# Side-chain preferences of a minibinder against a SnoaL-like domain

Target, a SnoaL-like domain-containing protein from Alphaproteobacteria: MSTATHDSAQVVRAFLAAMEARDLDAARAHLAEGFVMTFPGGVRMHTPEELVAWSRPRYRWVAKTHDGLDSTGATVWCFGTLRGEWPDGTPFAGIRFADRFEVRDGRIHRQDVWNDMGEHRARDAGA

Starting minibinder, 72 residues: SEEEWEQLREEFRRQVREAREESGAGSSDFSEEEAEQFFRLALSYYKKKGRSAEELADFLRSALRILREMLR

A model of the two together, with the target as the first chain:
């Protein structure tokens, strides 16, 4: 089975689709034991359930619009923007993001997240 | 312009090197090669969307700040 490197992007796409569908069991199936996601602020989480709990006070909902998803070896890069609603229902869009995933043996071992969400919250608050 | 893009590339590479040095010896996370991949892909997407060098510079500045947070 020679699919790990060629299928790295596909593994990431399946994970993202599962998260979008809120099928957390399906999402977790793509993650390796010891998986860690790191979000802005150095926030580390290990499960989709932790991410859902962490996100609850931060936005009502969020969705990604991908500009691209590309793999190089075991690394998969995603770029695009975020859209959604703040907890009070105020809409947001155009928040830039990048994701870096490491995929080994058909499982995601690490996700690093870059986004402008903090800067956008500060601008929207009028500070 | 192509000069603005190249200047951004050189500055991004330099700052990634500094961030990795600040995080301590032995950090293989987000290598210089991965920084080049990040920049190349970001540039490609920004050019496709018709975004300016100033917009890319702003994104890279934010990305570097977050990178430093991740490495600590």
């Amino acid at each position: 089975m020679s699919t790990a490197t060629h299928d790295s992007a596909q593994v990431v796409r399946a994970f993202l689709a599962a998260m979008e569908a809120r099928d957390l069991d399906a999402a977790r199936a793509h993650l390796a034991e010891g998986f860690v996601m790191t979000f802005p602020g150095g926030v580390r989480m290990h499960t989709p359930e932790e991410l859902v709990a962490w996100s609850r006070p931060r936005y009502r909902w969020v969705a990604k619009t991908h500009d691209g998803l590309d793999s190089t070896g075991a690394t998969v890069w995603c770029f695009g923007t975020l859209r959604g609603e703040w907890p009070d229902g105020t809409p947001f869009a155009g928040i830039r993001f990048a994701d870096r995933f490491e995929v080994r043996d058909g499982r995601i071992h690490r996700q690093d997240v870059w986004n402008d969400m903090g800067e956008h919250r500060a601008r929207d608050a009028g500070a | 312009s192509e000069e603005e893009w190249e200047q951004l590339r050189e500055e991004f590479r330099r700052q990634v090197r500094e961030a990795r040095e600040e995080s301590g010896a032995g950090s293989s996370d987000f290598s210089e090669e991965e920084a080049e991949q990040f920049f190349r892909l970001a540039l490609s997407y920004y050019k496709k969307k018709g975004r300016s060098a100033e917009e890319l510079a702003d994104f890279l500045r934010s990305a570097l700040r977050i990178l430093r947070e991740m490495l600590r």

The site lies mainly on the target's β-strands, where Trp77, Phe79 and Trp114 form an aromatic surface bordered by Asp67, Asp70, Arg96, Arg100 and Arg110. The binder covers it with helix 2, the preceding loop and helix 3, which also reaches the target's Pro40–Gly41 loop.

All structures and binding outcomes are computational predictions, and none has been measured experimentally. Each round makes substitutions in the working design, initially the starting binder, and they carry forward only if the variant scores above it.

## The helices and the aromatic surface

Round 1 makes D29S and Y45V. Binder Asp29 forms a salt bridge with target Arg110, while Tyr45 packs against target Asp67, Gly68 and Phe79 and hydrogen-bonds to Asp70. The pair is expected to reduce affinity sharply. Ser29 only grazes target Arg100, and Val45 keeps Asp67 and Phe79 but loses the other partners. Binder Gln37, Phe38 and Glu55 also lose contacts, so removing a charge and a phenol group probably loosens the wider interface.

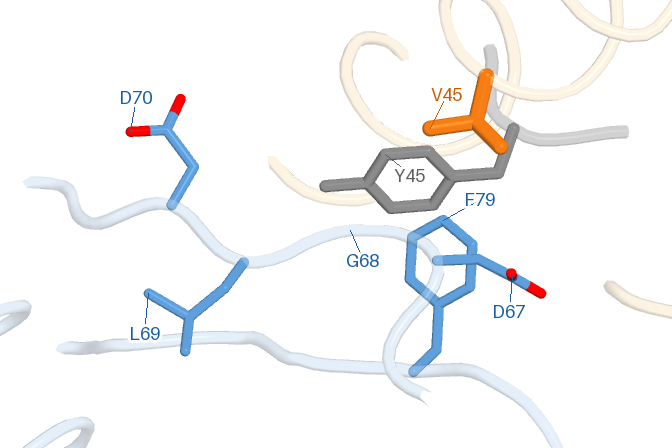
Y45V near target Asp67, Asp70 and Phe79, with the old side chain gray, the new one orange and target residues blue. Dashes in these pictures mark polar contacts in a single prediction; the discussion ignores those that don't recur across predictions.

Round 2 combines L41D and I66Q. Binder Leu41 rests on target Asp70, Trp77 and Phe79, and Ile66 on Pro40, Trp114 and Asn115. The predicted effect is strongly negative. Asp41 gains a salt bridge with target Arg100 but retains only Trp77 for packing; Gln66 still meets Pro40 and Trp114 and hydrogen-bonds to the Asn115 backbone. The new polar contacts apparently cannot repay the lost hydrophobic packing.

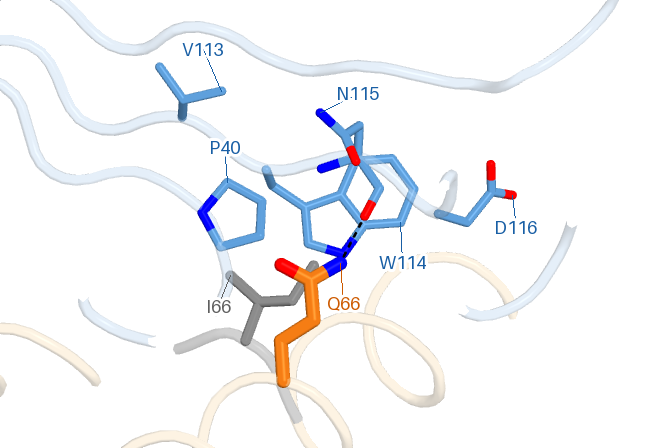
I66Q beside target Pro40, Trp114 and Asn115.

In round 3, D58E lengthens a binder side chain paired with target Arg96, and A63Q enlarges one that touches target Trp114 and makes a backbone hydrogen bond with it. The variant scores far below the working design, and no reliable binding pose emerges. Since Glu58 preserves the charge, crowding by Gln63 is the more plausible cause.

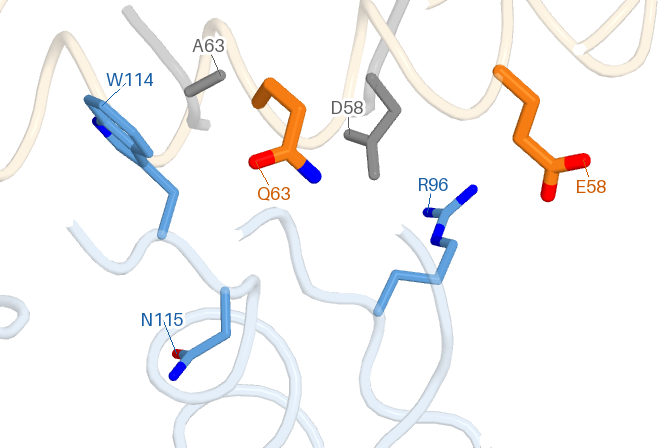
A63Q and D58E with target Arg96, Trp114 and Asn115.

Round 4 pairs A42Y, at a binder alanine touching target Phe79, with I66Q, at the isoleucine lying on target Pro40, Trp114 and Asn115. This is predicted to be highly deleterious, and the binder's placement becomes uncertain. Gln66 allows a defined pose in round 2, so the bulky Tyr42 may add a steric problem.

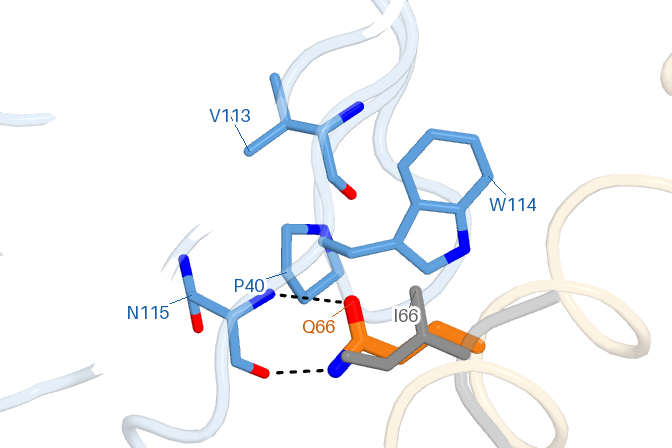
I66Q with target Pro40, Val113, Trp114 and Asn115.

Q37R and Y45L follow in round 5. Binder Gln37 contacts target Thr72 and hydrogen-bonds to Trp77, while Tyr45 spans target Asp67, Asp70 and Phe79. The combination is predicted to be severely damaging and yields no dependable complex. Leucine lacks the hydroxyl that engages Asp70, and arginine may fit poorly into the glutamine's place.

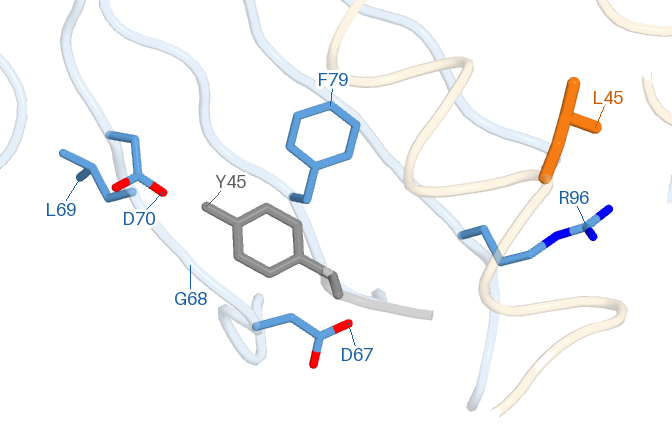
Y45L, laid onto the earlier design's pose, near target Asp67, Asp70 and Phe79.

## Helix 3 along Arg96 and Trp114

Round 6 introduces E55I and A63S. Binder Glu55 and Ala63 make backbone hydrogen bonds with target Arg96 and Trp114, respectively. A large reduction in affinity is expected, and the model finds no convincing pose. Backbone bonds need not depend on the side chain, so these contacts do not readily explain the result.

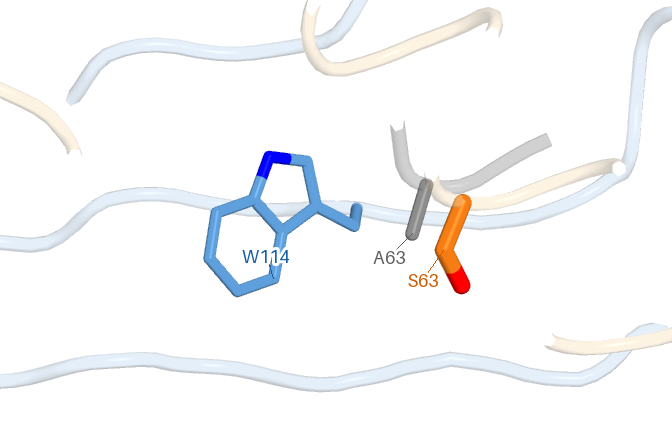
A63S beside target Trp114.

Round 7 tests A63R and R65F, replacing the binder alanine against target Trp114 and the arginine paired with target Glu119. The variant scores far below the working design, with its position on the target unresolved. Phenylalanine cannot form the salt bridge, and arginine is probably too large for the alanine's space.

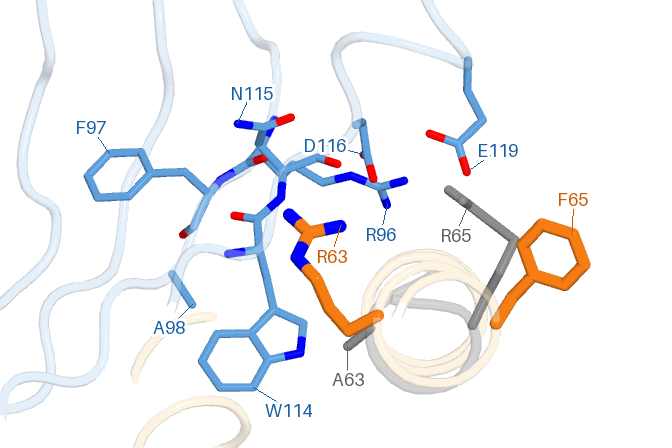
A63R and R65F, laid onto the earlier design's pose, near target Trp114, Asp116 and Glu119.

In round 8, Q37T shortens the binder residue touching target Thr72 and Trp77, and F59Q replaces a ring packed against target Phe79 and Arg96. The predicted effect is strongly negative, leaving no credible pose. Threonine may be too short to hydrogen-bond to Trp77, and glutamine offers less nonpolar surface than phenylalanine.

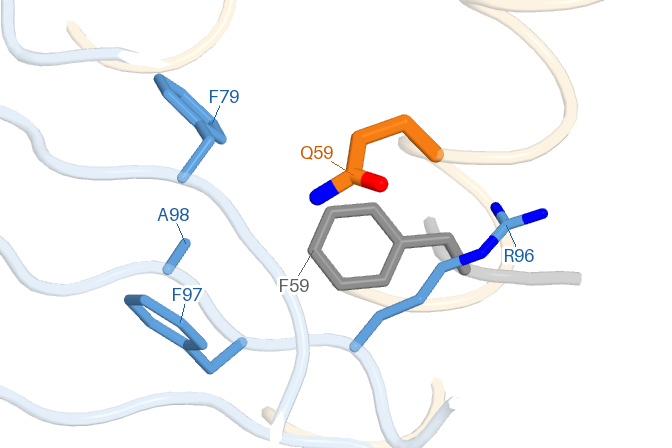
F59Q among target Phe79, Arg96, Phe97 and Ala98.

Round 9 makes D29V, at the binder's salt bridge with target Arg110, and F59I, at its contact with target Phe79 and Arg96. The pair is predicted to be highly deleterious, and the complex is poorly defined. Isoleucine stays hydrophobic, so the flat ring may matter, although the lost charge could also be responsible.

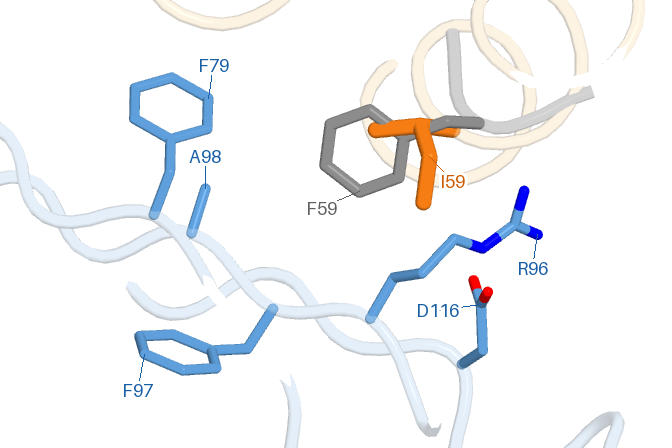
F59I, laid onto the earlier design's pose, near target Phe79, Arg96 and Ala98.

## Helix 2 and its neighbors around Asp67 and Phe79

Round 10 combines R40E and K49R. Binder Arg40 has no persistent target contact, whereas Lys49 packs against target Asp67 and forms a salt bridge with it. The change is expected to reduce affinity. Glu40 stays clear of the target, and Arg49 keeps the bridge. Binder Phe30 gains contact with target Arg100, but Ala63 and Met70 lose their backbone hydrogen bonds. This suggests a shift of helix 3 that the local contacts do not explain.

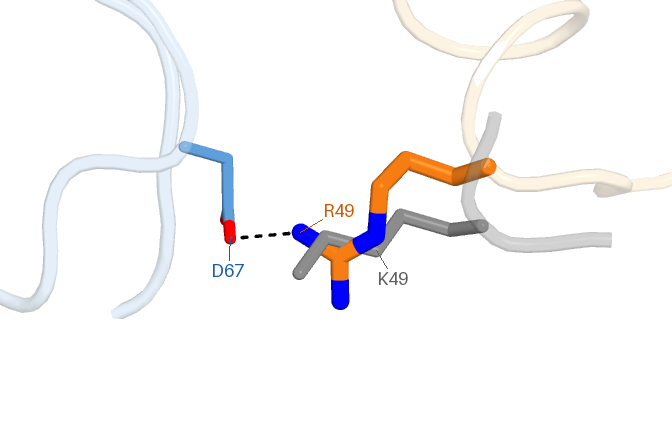
K49R beside target Asp67.

L41D returns in round 11, alongside F59L. Binder Leu41 covers target Asp70, Trp77 and Phe79, and Phe59 meets Phe79 and Arg96. The variant scores far below the working design and has no trustworthy pose. Both substitutions alter the packing around target Phe79, and one probably also brings a negative charge close to Asp70.

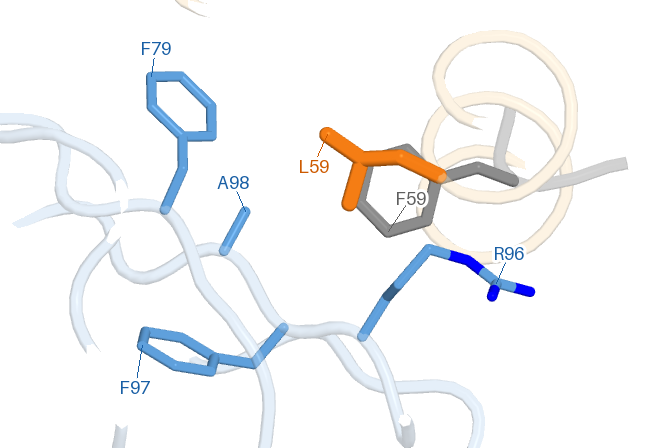
F59L with target Phe79, Arg96, Phe97 and Ala98.

Round 12 pairs A42L, at the binder alanine on target Phe79, with D58E, at the aspartate bridging to target Arg96. This is expected to enhance affinity greatly, and both substitutions enter the working design. Leu42 packs on Phe79, and Glu58 keeps the salt bridge. Binder Phe59 exchanges target Phe79 for Asn115, Ser62 reaches target Asp116, and Asp29 adds a bridge to target Arg100.

Leucine plausibly fills space that alanine leaves open, with less bulk than tyrosine, though neither substitution is tested alone. The result also strengthens the suspicion that Gln63 is the liability in round 3.

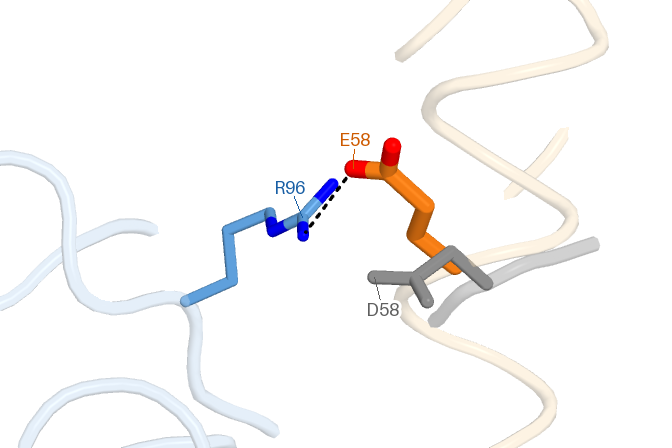
D58E beside target Arg96.

Round 13 makes Y45A and A63Q. Binder Tyr45 lies on target Gly68 and Phe79 and hydrogen-bonds to Asp70; Ala63 has its backbone bond with target Trp114. The pair is predicted to be severely damaging, and no reliable pose remains. Like valine and leucine, alanine lacks the tyrosine's ring and hydroxyl, while Gln63 may again crowd the interface.

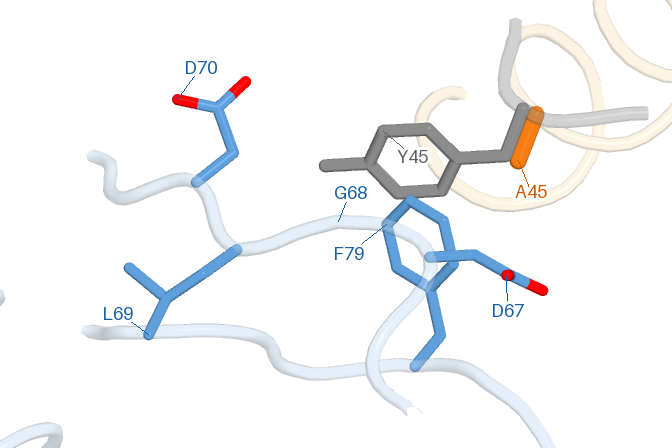
Y45A near target Asp67, Gly68, Asp70 and Phe79.

## The loops and polar rim

Round 14 introduces R40I and E69V. Binder Arg40 now brushes target Thr72, and Glu69 hydrogen-bonds to the backbone of target Gly41. The predicted effect is strongly negative, with the binding mode uncertain. Valine's side chain cannot make that bond, and two β-branched residues may also weaken the binder's helices.

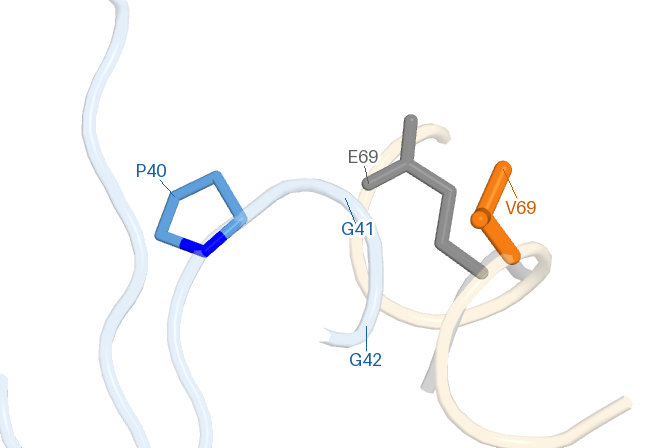
E69V, laid onto the earlier design's pose, near target Pro40, Gly41 and Gly42.

In round 15, F30H replaces the binder loop residue packed against target Trp77 and Trp114, and Y46M replaces one in marginal contact with target Arg96. The variant scores far below the working design and is not placed convincingly. The smaller, more polar histidine probably suits the two tryptophans less well than phenylalanine.

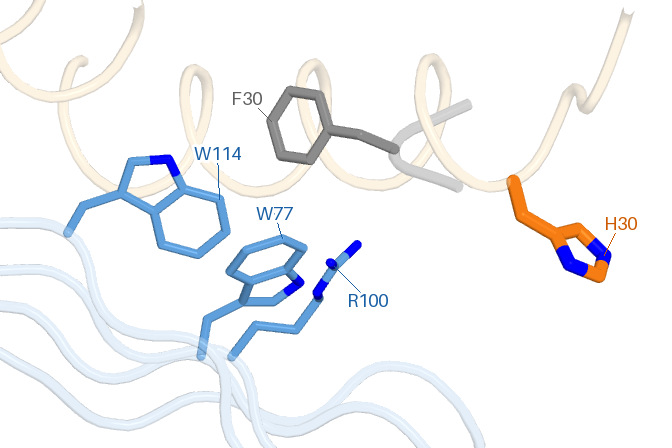
F30H, laid onto the earlier design's pose, near target Trp77, Arg100 and Trp114.

Round 16 combines Y46D and R51V. Binder Tyr46 only skims target Arg96, while loop residue Arg51 forms a salt bridge with target Asp67. The pair is predicted to be beneficial and joins the working design. Asp46 now bridges to Arg96, which Val51 touches lightly. Binder Glu58 loses its own bridge to Arg96, Phe59 leaves target Ala98, and Glu34 gains packing on target Trp77. Replacing a marginal contact with a charge pair, and removing a positive charge near Arg96, may outweigh the lost bridges.

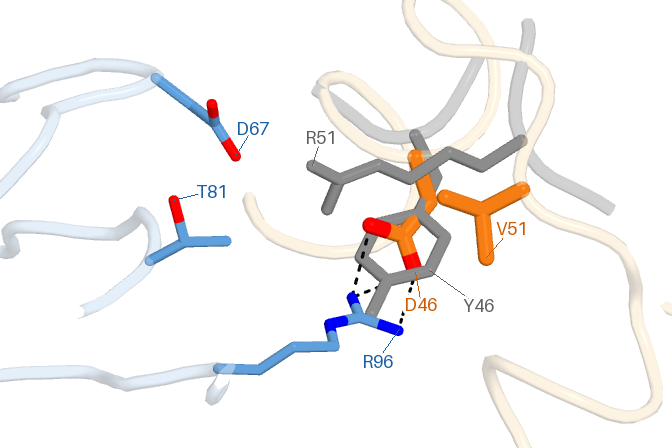
R51V and Y46D with target Asp67, Thr81 and Arg96.

## The surface around Trp77

Round 17 tests F30W and Q37I. Binder Phe30 contacts target Trp77 and Trp114, and Gln37 contacts target Thr72 and Trp77, hydrogen-bonding to the latter. Affinity is expected to fall steeply. Trp30 retains only Trp114, while Ile37 keeps its packing without the hydrogen bond. Binder Met70 gains target Thr38, but Ser62 and Ile66 lose target Asp116 and Asn115. A weaker hold on Trp77 is a likely cause.

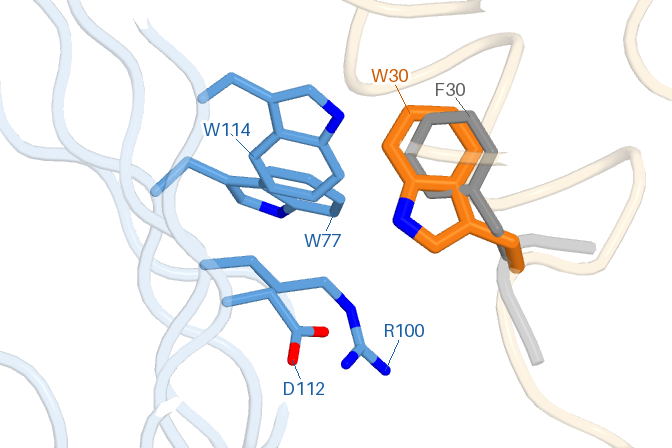
F30W among target Trp77, Arg100, Asp112 and Trp114.

Round 18 makes Q37L and F59I. Binder Gln37 engages target Thr72 and Trp77, and Phe59 now lies against target Arg96, Phe97, Asn115 and Asp116. The pair is predicted to be highly deleterious, with no dependable pose. Leucine cannot supply the glutamine's hydrogen bond, and isoleucine probably covers less of the target than the ring does.

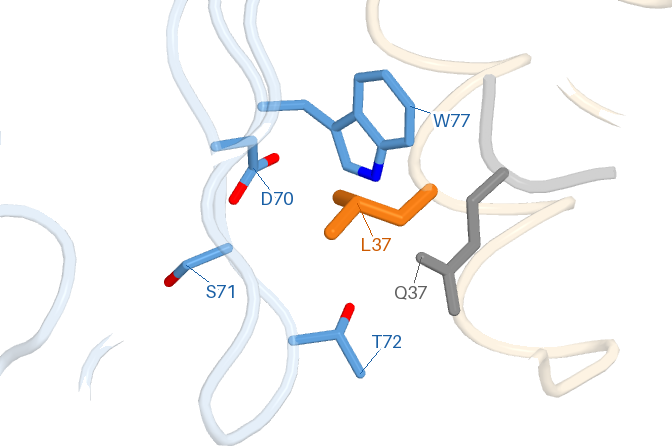
Q37L near target Asp70, Thr72 and Trp77.

## The interface as a whole

The best design comes from round 16 and carries A42L, Y46D, R51V and D58E. It scores far above the starting binder, and its interface is modeled with confidence.

Final sequence: SEEEWEQLREEFRRQVREAREESGAGSSDFSEEEAEQFFRLLLSYDKKKGVSAEELAEFLRSALRILREMLR

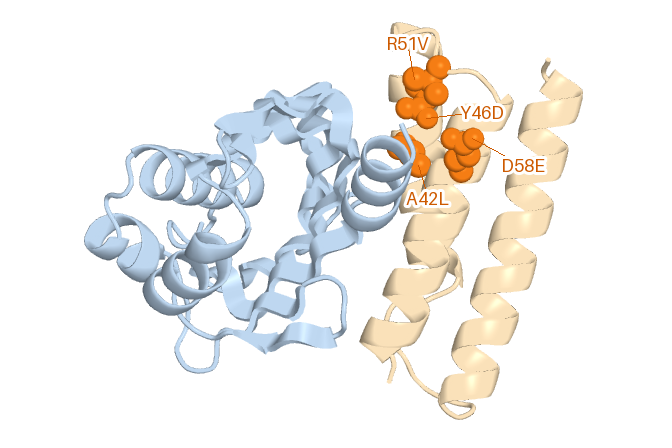
The final complex, with the target pale blue, the binder pale orange and side chains that differ from the start as orange spheres.

Because substitutions come in pairs, the preferences at single positions are inferences. The predictions favor hydrophobic cover for target Trp77, Phe79 and Trp114, supplied by binder Phe30, Phe38, Leu41, Leu42 and Ile66, with Phe38 never varied. They also favor a phenylalanine at binder position 59 along target Arg96, and a small alanine at 63 beside target Trp114.

Around this core, the favored design uses binder Gln37 and Tyr45 to combine packing with hydrogen bonds to target Trp77 and Asp70, while binder Glu69 holds the target Gly41 backbone. Its charges complement the rim: binder Asp29 and Glu34 face target Arg100, with Asp29 also reaching Arg110, and binder Asp46, Lys49 and Arg65 pair with target Arg96, Asp67 and Glu119, respectively.

The predictions argue against polar residues at binder positions 41 and 66, larger side chains at 63, a tyrosine at 42, replacing the rings at 30, 45 and 59, and giving up the glutamine at 37.